Minibinder design against protein amnionless

A phenylalanine in a loop of protein amnionless from Onchocercidae anchored this site, packed against both a strand and a helix of a 64-residue minibinder. All structures and effects described here were computed by a predictive model, and real binding may differ.

Target, possibly a single domain: MSNNIKVETISEVYFKQSPSLGFYNGSNWLVSKDGILWRPALHVLQVPSSQDTAIIPSDSGARILLEDFVTIGALILAGQAINNDTFNGLLLRSIEGQFQFDLAPKLKYVRSIDGINYQWHNFKNTVTITGETMEKYTVGQLNSNLEAEKLALICSYRQCQSTTASKCSRTFRPIGHCCEICGNIENQID

Starting binder: MVRVKLPTSEKTFEYVVEVYRERFGDEEIGFEDDAFVIESDDEEEAQIKASFLASVATEYEERQ

Folding the sequences together gives this model.
């Protein structure tokens, strides 16, 4: 016989919670090289990657959805630099952190202990903070978000205009770009 | 060597090059025959640059 306390069902009124903002939705980020001039970037370049510092200010009020594993260079959360151990502790042991960061199902595991299923997080690998930061963004360096699954996720937030409306003679889709653009690439023989 | 050409106007080129240099540092980006011209020995690098230039150019032209 179960010793659990019986809970009566009552009528409850809940305040509607705002939806989480996706980490991989580039429109949620502004980009800066110098910390002074902030502007939008586009496509893969607008989402923090392995050599970027991600800054989440305290007054945003945003709940952030982690749609997939994240790799970034540094994290500043509410004015505090956060390392791997602190972030994973923040997610695991803090009500505020779990309120601020929503985790997609792929970041959670089900583990059975004594016949009881527990939902478990991959706490060491949810966010990887590399400690590598760039003084400038160098084209051709590894951008962790160029991986096909990450790029597809980033691009799932974008709508593309038809190139037929622009009457382009040639189109192509550059690496890291979600949409076809007017132009061409040719090999040059030197 | 890979050569990328992206149609643009001189006005758009001048704006976009300034934004590009702010983001990527001092790199050579040419303007020939009303087009951005990027030359690189690395096709992936050229395509990443093309992605950025096209994006900024489109955003700028839509605001005009």
């Amino acid at each position: 016989m179960s010793n659990n306390i019986k809970v009566e069902t009552i009528s409850e009124v809940y305040f509607k919670q705002s939806p989480s903002l996706g980490f991989y939705n580039g429109s949620n980020w502004l980009v800066s090289k110098d910390g002074i001039l902030w502007r939008p970037a586009l496509h893969v370049l607008q989402v923090p990657s392995s050599q970027d510092t991600a800054i989440i200010p305290s007054d945003s009020g945003a709940r952030i959805l982690l749609e997939d594993f994240v790799t970034i260079g540094a994290l500043i959360l509410a004015g505090q630099a956060i390392n791997n151990d602190t972030f994973n502790g923040l997610l695991l042991r803090s009500i505020e952190g779990q309120f601020q960061f929503d985790l997609a199902p792929k970041l959670k595991y089900v583990r059975s202990i004594d016949g009881i299923n527990y939902q478990w997080h991959n706490f060491k690998n949810t966010v990887t903070i590399t400690g590598e930061t760039m003084e400038k963004y160098t084209v051709g360096q590894l951008n962790s978000n160029l991986e096909a699954e990450k790029l597809a996720l980033i691009c799932s937030y974008r709508q593309c205009q038809s190139t037929t409306a622009s009457k382009c003679s040639r189109t192509f889709r550059p690496i890291g770009h979600c949409c076809e653009i007017c132009g061409n690439i040719e090999n040059q023989i030197d | 060597m890979v050569r990328v050409k992206l149609p643009t106007s001189e006005k758009t080129f001048e704006y976009v090059v300034e934004v590009y240099r702010e983001r990527f540092g001092d790199e050579e980006i040419g303007f020939e025959d009303d087009a951005f011209v990027i030359e690189s020995d690395d096709e992936e690098e050229a395509q990443i640059k093309a992605s950025f230039l096209a994006s900024v150019a489109t955003e700028y032209e839509e605001r005009q």

The binder's first strand paired with target residues Asn184 to Gln188, placing binder Leu6 on that phenylalanine, Phe172. Its second helix lay across the target's Pro174, Ile175 and His177, and its first helix reached Lys33, Arg39 and Val139. Each step added binder mutations to the incumbent, the best design so far.

Step 1. Judged against the starting design, the variant with K5V, F24Y and E45Y had a firmer predicted hold. Binder Tyr24 kept the old phenylalanine's packing on target Tyr137 and Val139 and added Thr138. Val5 preserved the backbone pairing with target Asn184, while Tyr45 only grazed Val139, where glutamate had packed. No mutation could be credited alone, and all three were carried forward.

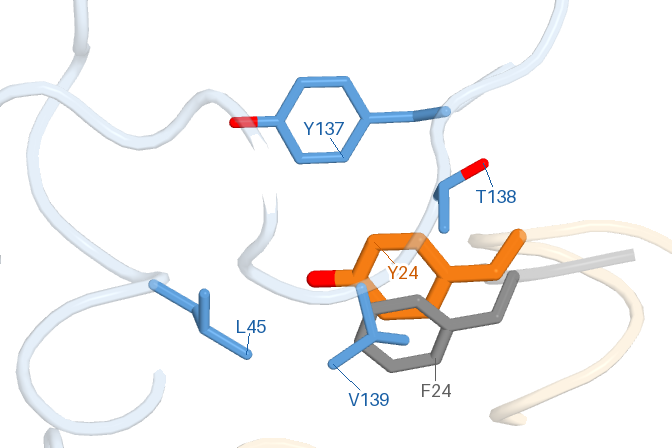
F24Y near target Tyr137, Thr138 and Val139, with the old side chain gray, the new one orange and target residues blue. These views use one predicted model apiece and draw its polar contacts as dashes; the text follows the consensus of the predictions, so the two can differ.

Step 2. When L6F, E22D and G25T were introduced, the modelled complex was weaker. Binder Leu6 had packed on target Phe172 and Ile181, but the bulkier phenylalanine left Phe172 and only brushed Ile181. The shorter Asp22 formed its salt bridge with target Lys33 instead of Arg39, and Thr25 made no lasting contact. The incumbent stayed.

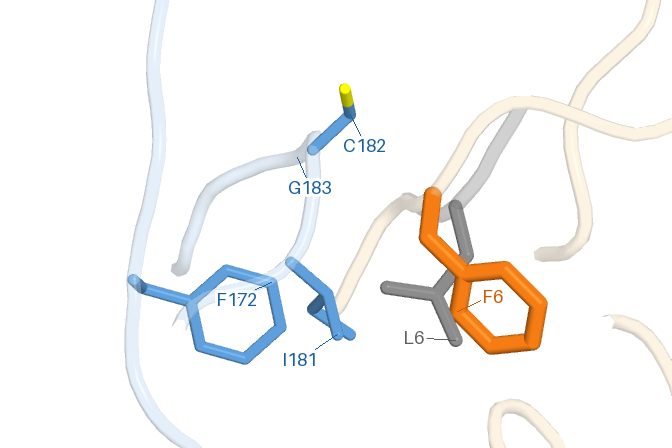
L6F near target Phe172, Ile181 and Cys182.

Step 3. With V4Q and I48H, binding was expected to decrease sharply, and the pair was dropped. The variant could not be placed reliably on the target. Binder Val4 had packed on target Phe172 and Ile185, and Ile48 on Val139 and Ile175, so polar side chains probably suited one or both greasy patches poorly.

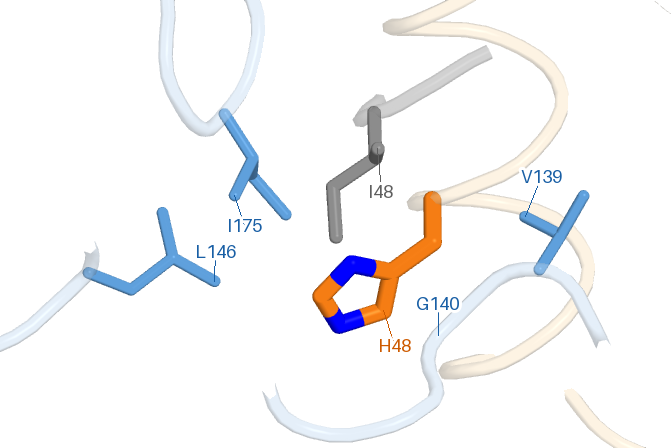
I48H near target Val139, Leu146 and Ile175.

Step 4. The variant with R3D and E62F lost predicted affinity and was discarded. Its position on the target was also uncertain. Binder Arg3 had paired with the backbone of target Glu186 and packed on Gln188, and Glu62 had hydrogen-bonded to Gln161. Aspartate might have repelled Glu186, and a phenylalanine side chain cannot replace that hydrogen bond.

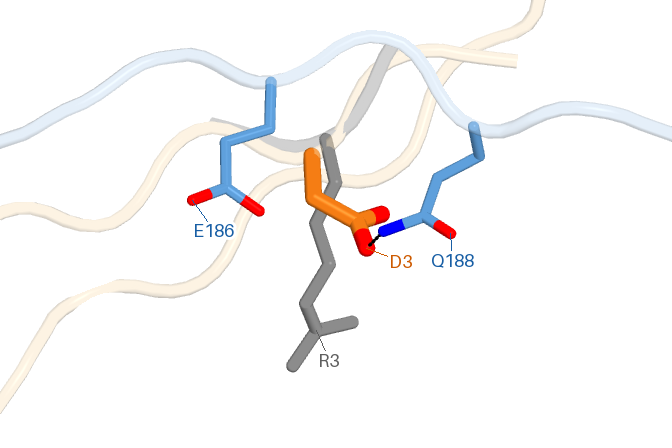
R3D near target Glu186 and Gln188.

Step 5. Once the binder acquired R23W, the computed complex was far more stable. Arginine, in the first helix, had packed on target Val31 and hydrogen-bonded to the Leu45 backbone. Tryptophan gave up that bond but covered Val31, Ser32 and Lys33, suggesting that this loop rewards a broad, flat side chain. Binder Ser51 and Phe52 also gained contact with target His43. This became the incumbent.

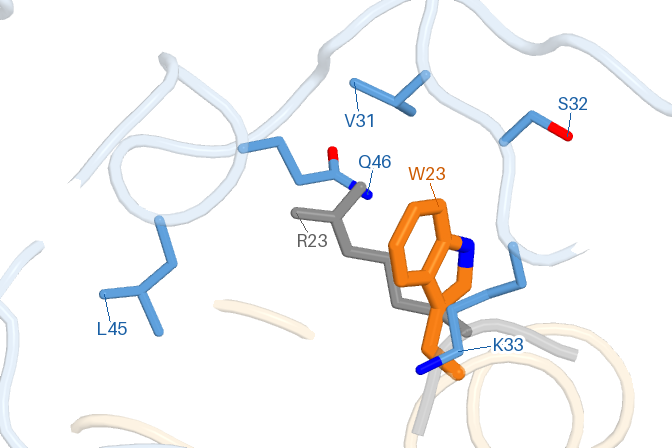
R23W near target Val31, Ser32, Lys33 and Leu45.

Step 6. Against the incumbent, the Q47E variant's predicted hold was looser. Glutamate kept the glutamine's packing on target Pro174, Ile175 and Ile185 and its hydrogen bond to the Ile175 backbone, so the local contacts did not explain the loss. A charge may have been costly among these nonpolar residues, and binder Ser51 lost its bonds to target His43 and Gly176. Gln47 stayed.

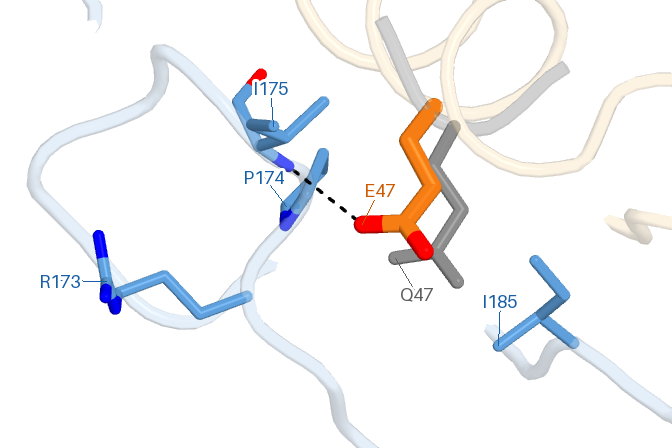
Q47E near target Pro174, Ile175 and Ile185.

Step 7. When Y45E and I48F were introduced, the predicted complex was weaker. Restoring glutamate at binder position 45 thinned the contact with target Val139. Phe48 still packed on Val139, Leu146 and Ile175 but lost Gly140, perhaps because a rigid ring fitted less well than isoleucine. Neither mutation was kept.

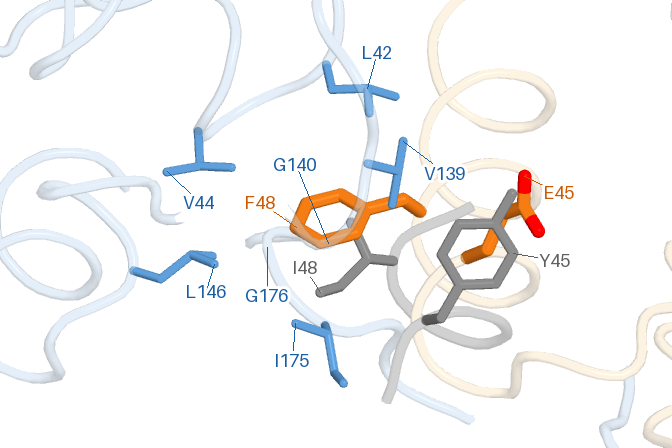
I48F and Y45E near target Val139, Gly140, Leu146 and Ile175.

Step 8. With E22Y, binding was expected to decrease. Tyrosine packed on target Lys33 and Leu37 and made hydrogen bonds along that loop, including to Ser32 and Asp34, but gave up the salt bridge to Arg39. The charge pair was apparently worth more than these additions, and binder Glu22 stayed.

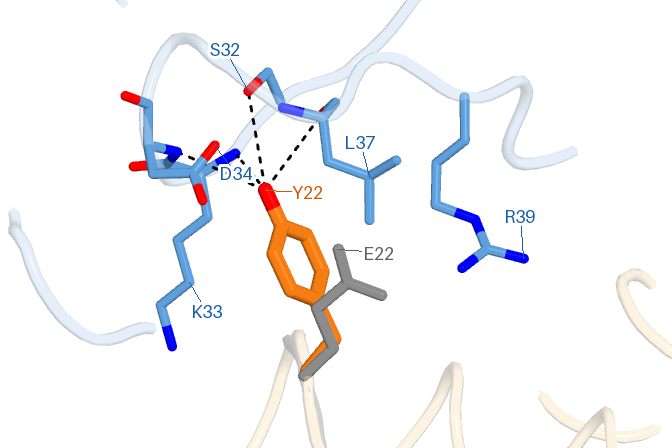
E22Y near target Ser32, Lys33, Asp34, Leu37 and Arg39.

Step 9. The variant with E22A and E39R lost predicted affinity and was set aside. Binder Ala22 had only a faint contact with target Leu37 in place of the salt bridge. Position 39, in the binder's third strand, went from grazing target Gln188 to no stable contact. As in steps 2 and 8, losing the bridge to the target's Arg39 was a plausible cause.

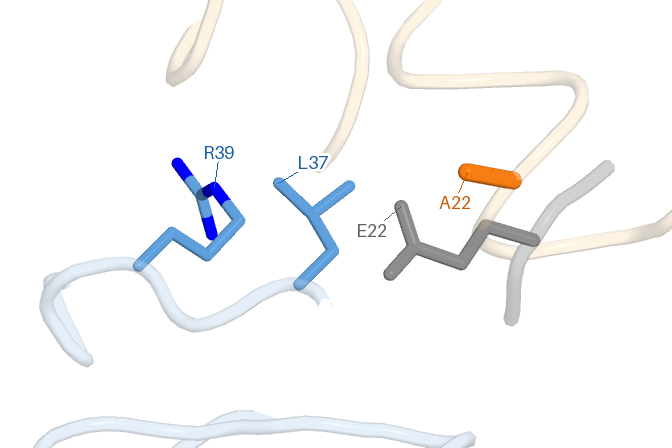
E22A near target Leu37 and Arg39.

Step 10. With V2K, S51N and F52S, the modelled complex was much less stable. Binder Lys2 added a hydrogen bond to target Asn187, and Asn51 still bonded to Gly176 and His177. However, both Asn51 and the small Ser52 lost target His43. Removing the aromatic ring may have mattered, although no mutation was isolated. All three were dropped.

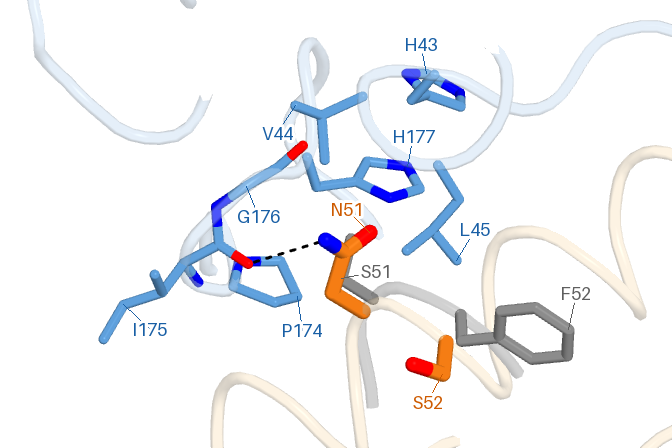
S51N and F52S near target His43, Leu45, Gly176 and His177.

Step 11. Compared with the incumbent, the variant with E44M and E59K had a far looser predicted hold and was discarded. Binder Met44 packed on target Ile175 as glutamate had, while the charge reversal at position 59 shifted its contact from Leu42 to Pro40. Binder Tyr15 and Ser51 lost their bonds to target Arg39 and His43. The lysine, near the positive Arg39, may have disturbed this loop.

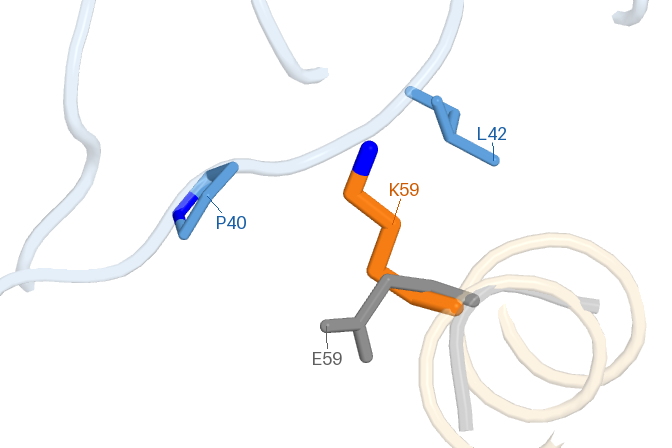
E59K near target Pro40 and Leu42.

Step 12. When R3Q and F52Y were introduced, the computed complex was much weaker. Binder Gln3 kept the strand pairing and added a hydrogen bond to target Gln188. Tyr52 moved from target His43 to Leu45 and Val139, and binder Ser51 and Ser55 also lost His43. The added hydroxyl possibly unseated the helix, but a cost from losing Arg3 could not be excluded. Neither was kept.

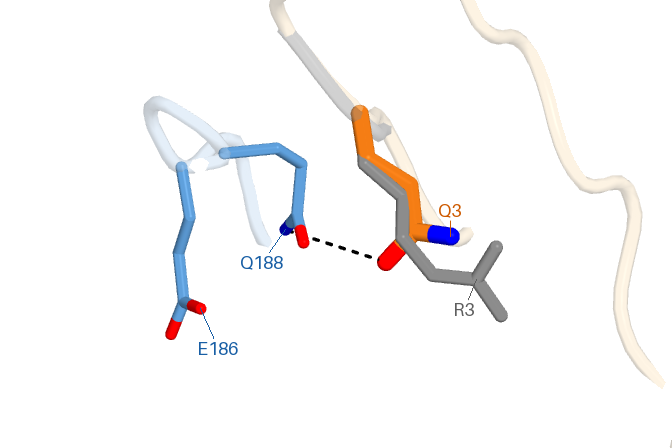
R3Q near target Glu186 and Gln188.

Step 13. With S55L, binding was expected to fall steeply. Serine, in the binder's second helix, had packed on target His43, whereas leucine lay against Ala41. Binder Tyr15, Ser51 and Glu62 lost their hydrogen bonds to target Arg39, His43 and Gln161, which suggested too little room for the larger side chain. Ser55 stayed.

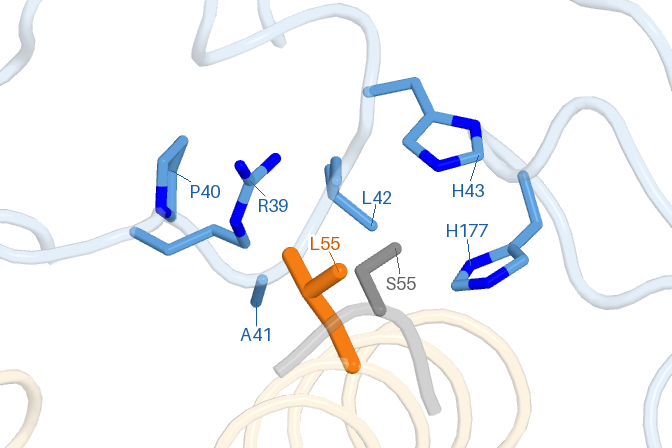
S55L near target Ala41, Leu42 and His43.

Step 14. The variant with V4I and S51G roughly kept its predicted affinity, leaving the incumbent in place. Binder Ile4 packed on target Phe172 and Ile185 like valine. Gly51 gave up the serine's hydrogen bonds to His43, Gly176 and His177. Unless isoleucine compensated, those bonds contributed little, and their loss in earlier steps may have been only a symptom.

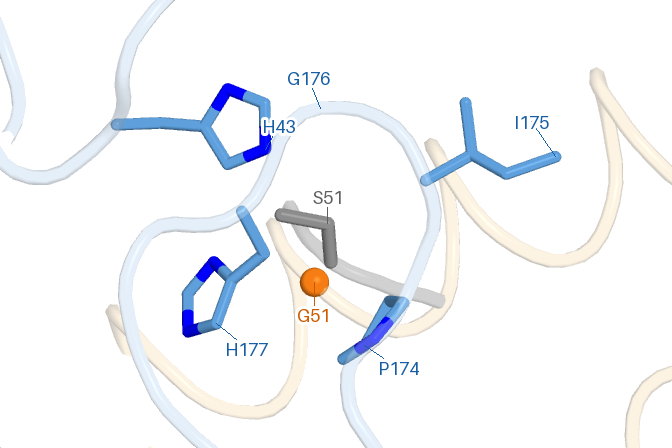
S51G near target His43, Gly176 and His177.

Step 15. With S55A, the modelled complex was about as stable as before. Alanine packed on target His43 just as serine had. Taken with step 13, this suggested that small size mattered more here than the hydroxyl. The incumbent was unchanged.

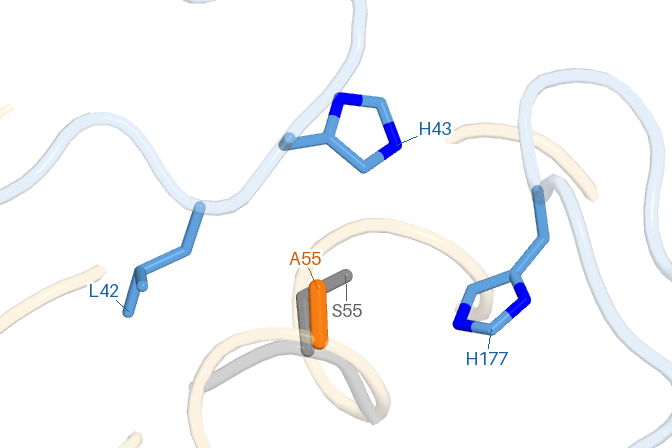
S55A near target Leu42, His43 and His177.

Step 16. Judged against the incumbent, the variant with L6M and E44H had a firmer predicted hold. Binder Leu6 had by then been packing only on target Phe172, and methionine reached Ile181 too, perhaps flexing where the phenylalanine of step 2 could not. Binder His44 packed on target Gly140 instead of Ile175. Their effects were not separated, and both were carried forward.

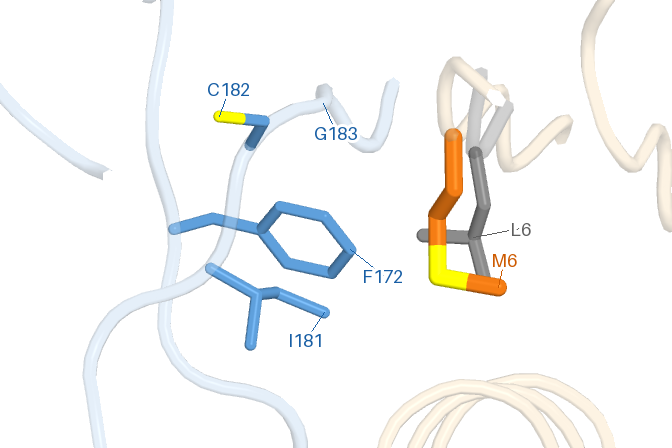
L6M near target Phe172 and Ile181.

Step 17. When V4M was introduced, the predicted complex was weaker. Methionine packed on the same target residues as valine, Phe172 and Ile185, so the contacts gave no clear reason. Valine and isoleucine branch close to the backbone, which favors strands and may have suited this position. Val4 stayed.

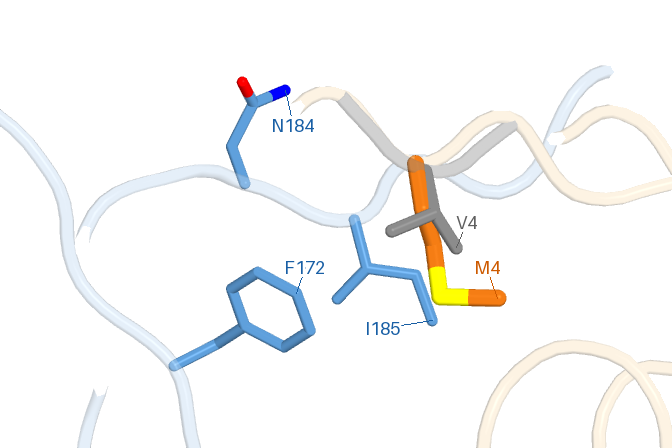
V4M near target Phe172 and Ile185.

The best design overall came from step 16 and carried K5V, L6M, R23W, F24Y, E44H and E45Y. It had a confidently modelled interface and was predicted to bind far better than the start.

Final binder: MVRVVMPTSEKTFEYVVEVYREWYGDEEIGFEDDAFVIESDDEHYAQIKASFLASVATEYEERQ

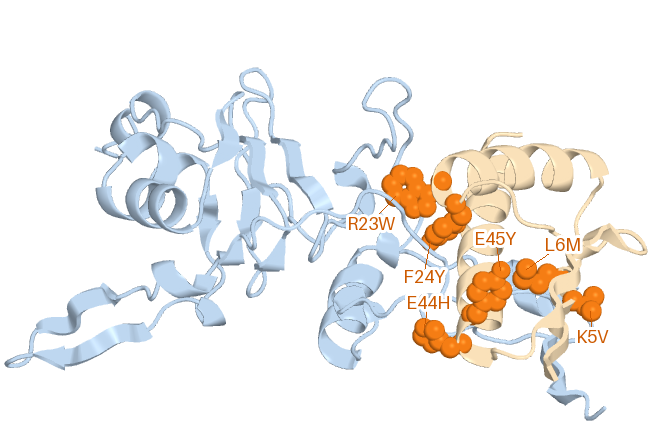
The final complex, with the target pale blue, the binder pale orange and side chains that differ from the start as orange spheres.

The predictions favored a binder strand paired with target Asn184 to Gln188, with valine or perhaps isoleucine at position 4 and a flexible hydrophobic residue at 6 against target Phe172. In the first helix, they favored tryptophan at 23 on the target's Val31 to Lys33 loop, the clearest single gain, and glutamate at 22 opposite target Arg39. In the second helix, they favored neutral glutamine at 47 by target Ile175 and a small residue at 55 by His43.

Support for the binder's Tyr24, Tyr45 and Ile48 around target Val139, and for Met6, His44, Phe52 and Glu59, came only from combined mutations. The predictions argued against charge at 47, bulk at 55, methionine at 4 and losing the salt bridge at 22, and more tentatively against polar residues at 4 and 48. Extra hydrogen bonds alone did not ensure better predicted binding.